Q: What surface of the target does this nanobody cover? The target is the ribosomal silencing factor RsfS from Acanthopleuribacteraceae.

Target sequence: MHTEELLQFVISIAEEFKAVDLKTLHITEKCSFTDYFVIMTGTSTTHIQSIAEEITLRCKKAGHRPTDVEGMSKGEWTLIDFGDVVVHIFSAEKREFYNLEEIWKQIEAPDLDRELAVGQQVAER

Starting nanobody: QVQLVESGGGSVQAGGSLRLSCAASGRLFSFAAMAWFRQAPGKERENVAVINWNGGSTYYAESVKGRFTISRDNAKNTVYLQMNSLKPEDTAVYYCAADLPGFDVVRSEGEYEYWGQGTQVTVSS

A model of the two together, with the target as the first chain:
Amino acid sequence: MHTEELLQFVISIAEEFKAVDLKTLHITEKCSFTDYFVIMTGTSTTHIQSIAEEITLRCKKAGHRPTDVEGMSKGEWTLIDFGDVVVHIFSAEKREFYNLEEIWKQIEAPDLDRELAVGQQVAER
Amino acid sequence: QVQLVESGGGSVQAGGSLRLSCAASGRLFSFAAMAWFRQAPGKERENVAVINWNGGSTYYAESVKGRFTISRDNAKNTVYLQMNSLKPEDTAVYYCAADLPGFDVVRSEGEYEYWGQGTQVTVSS
Repeated sequence: MHTEELLQFVISIAEEFKAVDLKTLHITEKCSFTDYFVIMTGTSTTHIQSIAEEITLRCKKAGHRPTDVEGMSKGEWTLIDFGDVVVHIFSAEKREFYNLEEIWKQIEAPDLDRELAVGQQVAER
Repeated sequence: QVQLVESGGGSVQAGGSLRLSCAASGRLFSFAAMAWFRQAPGKERENVAVINWNGGSTYYAESVKGRFTISRDNAKNTVYLQMNSLKPEDTAVYYCAADLPGFDVVRSEGEYEYWGQGTQVTVSS
């Protein structure tokens, strides 16, 4: 499954399980780490965990096992690393994803090469 | 999953300097808040410094403020603690810890899931 197919599959699962405020950032030219962030909000610890479990399970059955899953037990900010796609599932209270989205938007401005070259040693935005 | 290995400890005269390093493994290091803790003989482990996921926010214990500097190099998956003007009361085992995922500077050791083995720092008068 190509990166764009994986991306759409993740999005469809998140929508089915009623993830809130789903955003996709295409960061291929800004970061060698991954191609996409998929960012969303769950309404409770249980909701976040359910979204993460379903994304993980269905992607695994489709031949895309994540290389890492972090933050599942707290259910406040869960990361699912598929390599080319990294999924972020936040609680509303831990919604630092505005800062994450804002940092990547600002990277489109003057600091893109600096962030990629130095591994983000400089800036929270 | 993150594994942490500290280095750079040793013995130094009061007024001297040391630089501790914490090498991290894992693709998701860039989303971790990182901290240094220390434990002197017969004392509880205490937070020394914290740096958020992208280096934009830091926190220092009052006892080290102005003397210690935490920094990170996400390209090298490494966190540093530069310790200047060292005093005998800085003698302790120093531990690197990670809260993954972690946006914010958090001081409570219960928030940190991943820990290094510790490195000894001894400051003689």

A: It covers a set of strands bearing the target's hydrophobic Phe37, Trp77 and Leu79 and acidic Asp68, Glu70 and Asp81, along with loop residues Phe33 and Lys74. All structures and binding effects here are computed, not measured. Numbering runs sequentially along each chain, with no antibody scheme.

Q: Call the best design so far the template. What does Arg27Tyr do to it?

A: In CDR1, Arg27 forms a salt bridge with target Asp81, rests on Phe33 and hydrogen-bonds to the backbone of Phe33 and Gly83. The variant is predicted to bind far worse. No reliable pose emerges, plausibly because neutral tyrosine cannot replace arginine's charge and multiple hydrogen bonds.

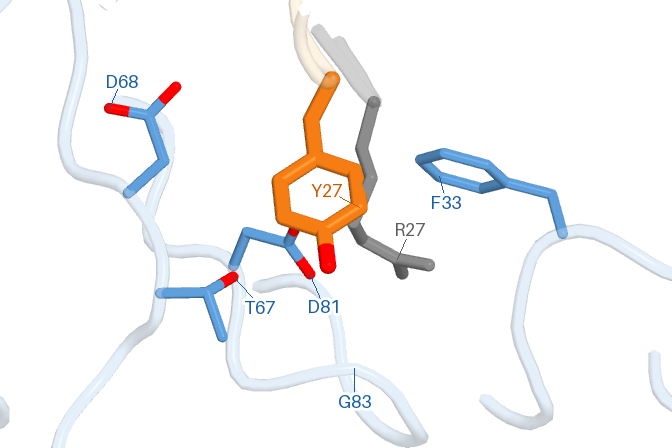
Arg27Tyr is overlaid on the template's pose, with the old side chain gray, the new one orange, and target residues including Phe33, Asp81 and Gly83 blue. In every panel, a dashed line is a polar contact in that particular model; the text goes by what most predictions agree on, which may be fewer bonds.

Q: What about Gly56Arg with Asp104Trp?

A: Neither Gly56 in CDR2 nor Asp104 in CDR3 keeps a steady contact with the target. This pair is predicted to bind worse. Its placement is uncertain, and the contacts do not explain the loss.

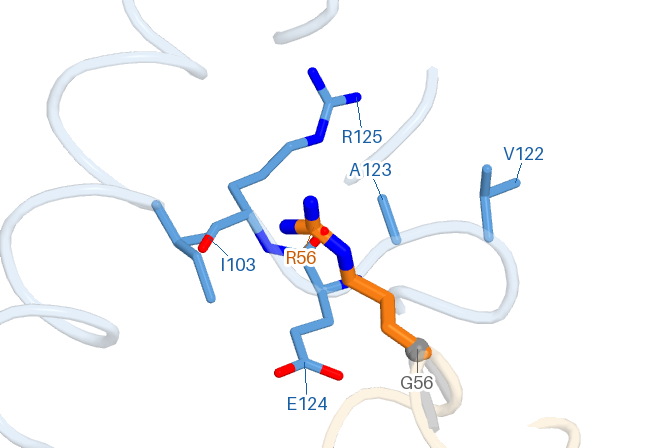
Gly56Arg is overlaid on the template's pose with target Ile103, Val122, Glu124 and Arg125.

Q: And Ser30Arg?

A: Ser30, in CDR1, has no consistent partner on the target. With arginine, the nanobody is predicted to bind better, and this becomes the template. Arg30 lies against target Phe33, and the pose shifts: binder Phe103 gains a backbone hydrogen bond to target Tyr98, while binder Trp53 leaves target Ile103. The longer side chain probably helps by reaching an aromatic ring that serine could not.

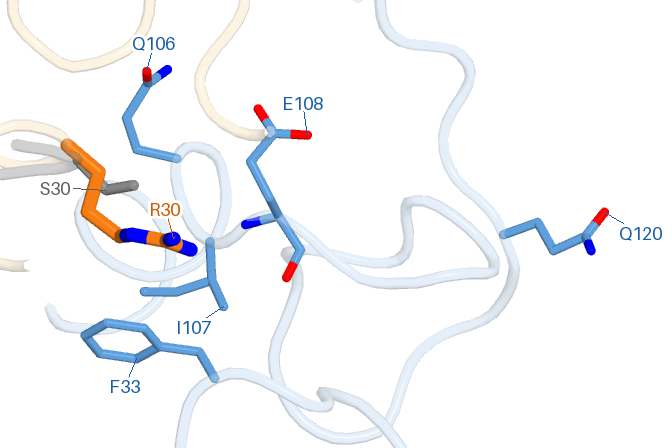
Ser30Arg is shown with target Phe33, Gln106, Ile107 and Glu108.

Q: How do Arg27Ser, Asp99Leu and Tyr114Arg fare together?

A: Arg27 holds target Phe33, Asp81 and Gly83. In CDR3, Asp99 pairs with target Lys74, and Tyr114 touches and hydrogen-bonds to target Glu70. The combination is predicted to bind far worse. In a shifted pose, Ser27 only hydrogen-bonds to Asp81, Leu99 has no steady partner, and binder Arg114 forms a salt bridge with Glu70. Losing two original salt bridges may outweigh the new one, though no edit is isolated.

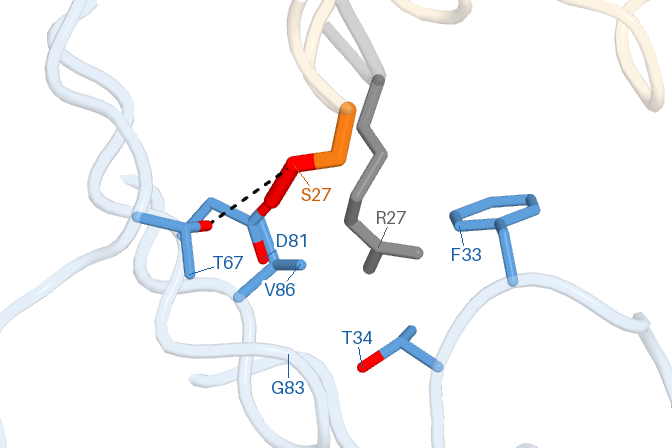
Arg27Ser is shown with target Phe33, Asp81 and Gly83.

Q: What happens with Trp53Met?

A: This CDR2 tryptophan now sits against target Trp77 and Tyr98. The variant is predicted to bind better and takes over as template. Met53 touches target Trp77, Ile103 and Gln106. As the pose adjusts, binder Asp104 meets Tyr98, while binder Phe103 loses its hydrogen bond there and its contacts with target Trp77 and Lys94. Flexible methionine may fit between strand and helix more easily than a rigid ring.

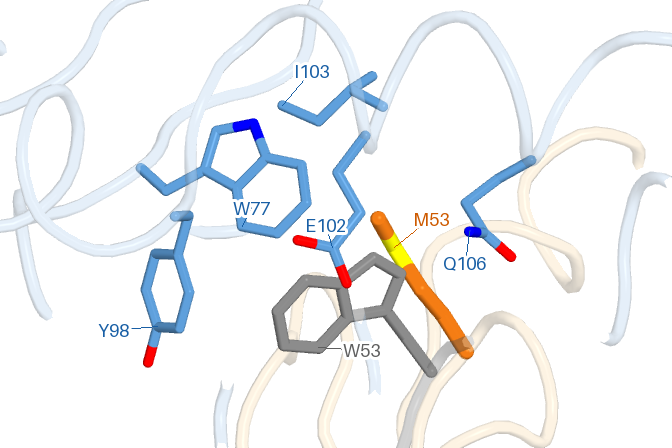
Trp53Met appears with target Trp77, Tyr98, Ile103 and Gln106.

Q: And Arg27Val?

A: Arg27 still links target Asp81 with the backbone of Phe33 and Gly83. With valine, the design is predicted to bind far worse, and it has no dependable pose. A short hydrophobic side chain can make none of those polar bonds, which likely explains the drop.

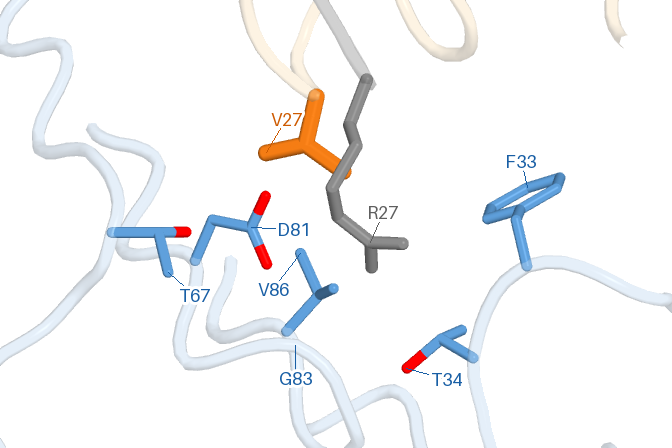
Arg27Val appears with target Phe33, Asp81 and Gly83.

Q: What of Leu28Phe, Asp99Leu and Phe103Asp?

A: Leu28, in CDR1, nestles among target Asp68, Glu70, Leu79 and Asp81. Asp99 pairs with target Lys74, and Phe103 in CDR3 touches target Tyr98 and Glu102. This variant is predicted to bind far worse. It cannot be placed reliably, so crowding at 28, a lost salt bridge and an acid near Glu102 all remain possible causes.

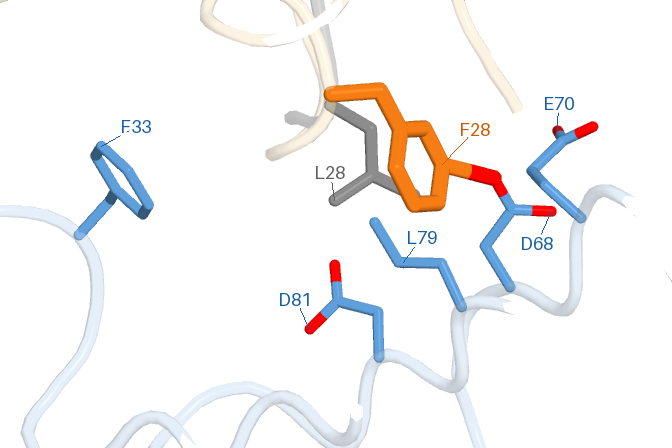
Leu28Phe is drawn with target Asp68, Glu70, Leu79 and Asp81.

Q: How does Phe31Val do?

A: Phe31 reaches from CDR1 to target Phe33, Phe37, Trp77, Leu79 and His88. The valine variant is predicted to bind far worse, with no convincing pose. Although hydrophobic, valine is probably too small to span this largely aromatic patch.

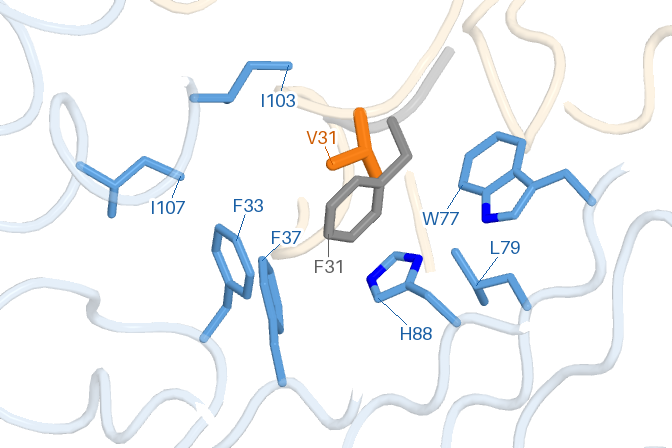
Phe31Val is drawn with target Phe33, Phe37, Trp77, Leu79 and His88.

Q: And Arg30Gly, Phe31Pro and Phe103Tyr together?

A: Arg30 leans on target Phe33, Phe31 fills that same patch, and Phe103 meets target Tyr98 and Glu102. The result is predicted to bind far worse, and its pose is unresolved. Removing the Phe31 ring is a likely cause, given the valine result, but the other edits may contribute.

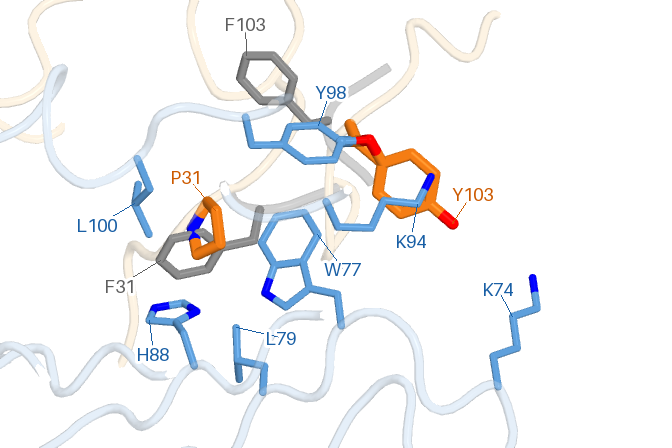
Phe31Pro and Phe103Tyr are shown with target Trp77, Leu79, His88 and Tyr98.

Q: What do Asn54Gly and Tyr114Arg do?

A: Asn54, in CDR2, only grazes target Glu102, Gln106 and Glu115, while Tyr114 hydrogen-bonds to target Glu70. The pair is predicted to bind better, and both edits enter the template. The pose shifts, Gly54's backbone hydrogen-bonds to Gln106, and binder Arg114 forms a salt bridge with Glu70. The backbones of binder Gln1 and Val2 bond to target Asp68 and Glu70, and binder Glu113 trades its closeness to that glutamate for a hydrogen bond with target Ser73. Better charge matching may help, but Tyr114Arg also appears in an earlier losing variant, and neither edit can take sole credit.

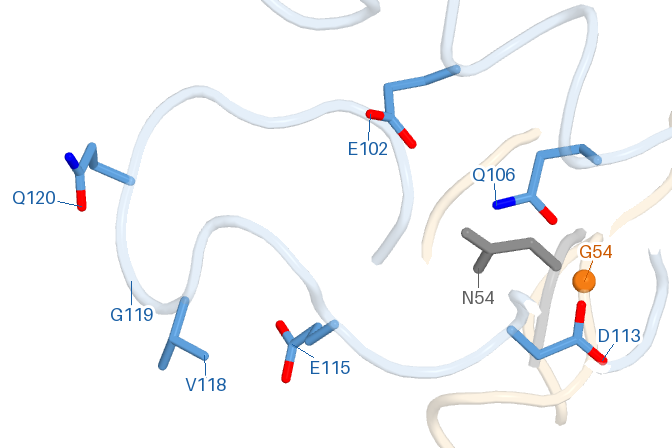
Asn54Gly is shown with target Glu102, Gln106 and Glu115.

Q: How about Leu100Lys, Pro101Leu and Phe103Tyr?

A: In CDR3, Leu100 touches target Glu70; Pro101 covers target Glu70, Trp77 and Leu79; and Phe103 now meets target Tyr98, Ile103 and Gln106. With all three changed, the nanobody is predicted to bind far worse. No trustworthy pose remains. Losing proline's compact, rigid ring may unsettle the loop, though the edits' effects cannot be separated.

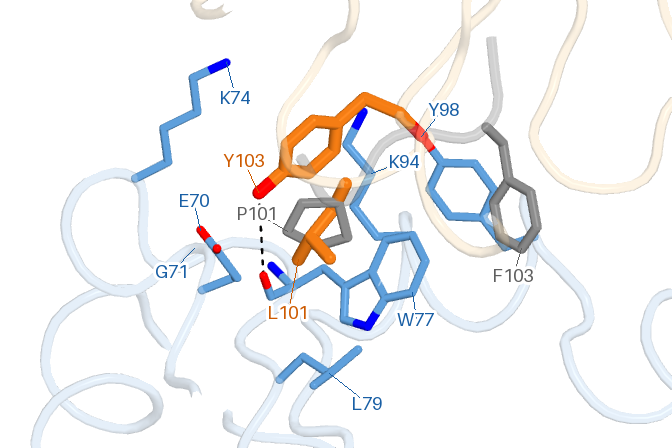
Phe103Tyr and Pro101Leu appear with target Glu70, Trp77, Leu79 and Tyr98.

Q: And Asn52Thr, Leu100Ile and Gly102Ser?

A: Asn52, in CDR2, has no steady target contact, Leu100 touches target Glu70, and Gly102 just brushes target Trp77. This variant is predicted to bind better and becomes the template. Thr52 remains without a partner. Ile100 keeps the Glu70 contact, which binder Pro101 loses, and adds a backbone-to-backbone hydrogen bond with target Gly71. Binder Ser102 and Asp99 engage target Arg125, binder Asp104 bonds to target Ala123's backbone, and binder Met53 reaches target Ile107. Securing the target's tail is a plausible benefit of the set as a whole.

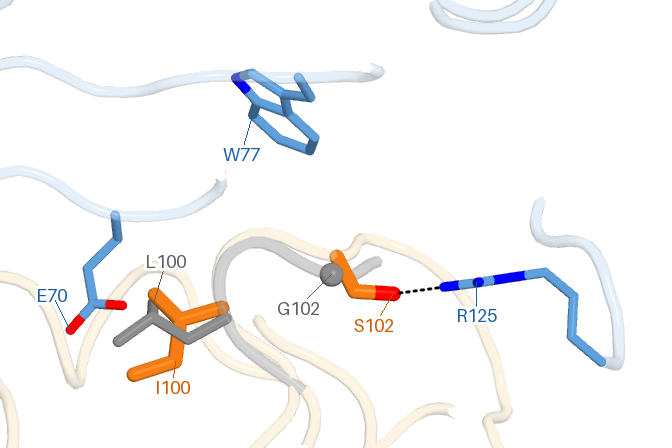
Leu100Ile and Gly102Ser appear with target Glu70, Trp77 and Arg125.

Q: What comes of Arg30Glu with Ser57Trp?

A: Arg30 lies against target Phe33 and Ile107, while Ser57 in CDR2 scarcely reaches target Val122. The pair is predicted to bind far worse. Glu30 retains only Phe33, and Trp57 meets target Gln120. Binder Met53 loses target Gln106 and Ile107, and binder Ser102 loses target Arg125. Either an acid near target Glu108 or added bulk beside the tail could be responsible.

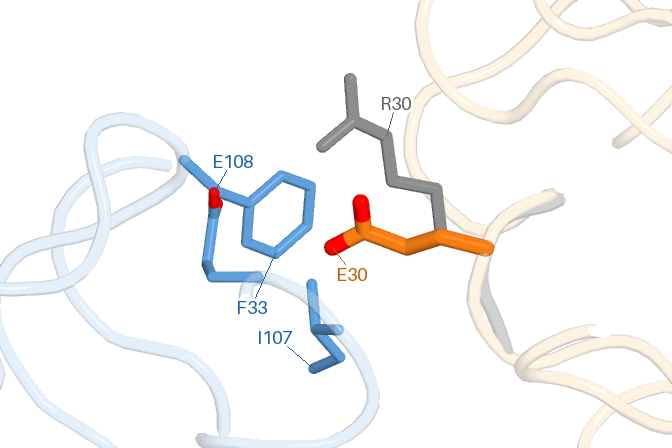
Arg30Glu is drawn with target Phe33, Ile107 and Glu108.

Q: What does Asp104Trp do alone?

A: In this template, Asp104 forms salt bridges with target Lys94 and Arg125 and hydrogen-bonds to Tyr98 and the Ala123 backbone. The variant is predicted to bind far worse. Trp104 rests on target Phe97 instead, and binder Asp99 and Ser102 both release Arg125. Aromatic contact apparently cannot repay the loss of this polar network.

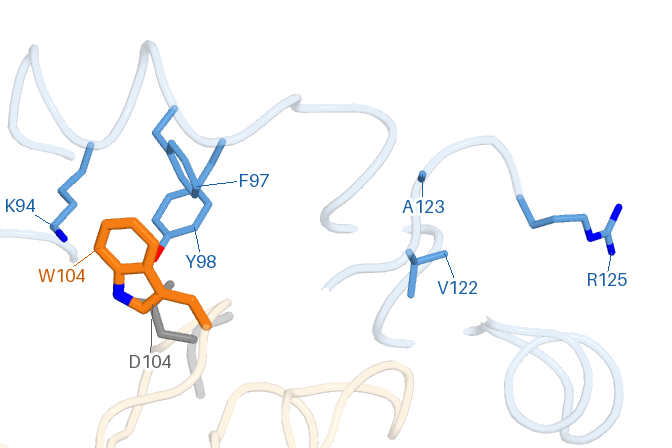
Asp104Trp is drawn with target Lys94, Phe97, Tyr98 and Arg125.

Q: And Asp104Ser?

A: Asp104 starts with the same target partners: Lys94, Tyr98, Ala123 and Arg125. With serine, too, the design is predicted to bind far worse. Ser104 only skims target Tyr98 and Gln121, and binder Asp99 and Ser102 again lose Arg125. Since small and large neutral replacements both suffer, the negative charge is probably what matters.

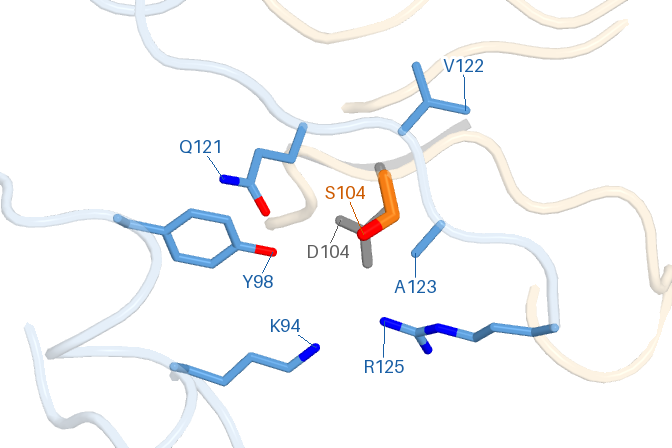
Asp104Ser is shown with target Lys94, Tyr98, Gln121 and Arg125.

Q: Which design is best overall?

A: The template carrying Ser30Arg, Asn52Thr, Trp53Met, Asn54Gly, Leu100Ile, Gly102Ser and Tyr114Arg. It is predicted to bind far better than the start, with a confidently modelled interface.

Final sequence: QVQLVESGGGSVQAGGSLRLSCAASGRLFRFAAMAWFRQAPGKERENVAVITMGGGSTYYAESVKGRFTISRDNAKNTVYLQMNSLKPEDTAVYYCAADIPSFDVVRSEGEYERWGQGTQVTVSS

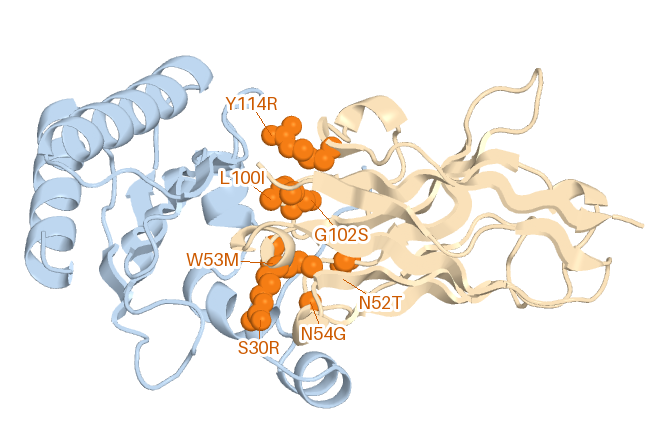
The final complex shows the target in pale blue and the binder in pale orange, with side chains that differ from the start as orange spheres.

Q: What does this target want from a binder?

A: The predictions favor a hydrophobic center ringed by matched charges. In the center, they favor the binder's aromatic Phe31 and Phe103, nonpolar Leu28, compact Pro101 and flexible Met53, covering the area around target Trp77 and Leu79. At the edge, they favor binder Arg27 against target Asp81, binder Arg30 on target Phe33, and binder Asp104 between target Lys94 and Arg125. Binder Asp99 and Ser102 near target Arg125, and binder Arg114 near target Glu70, also look useful, though that evidence comes from combined edits. The clearest things to avoid are removing the binder's charge at 27, shrinking its ring at 31, and neutralizing 104 once it holds the target's tail.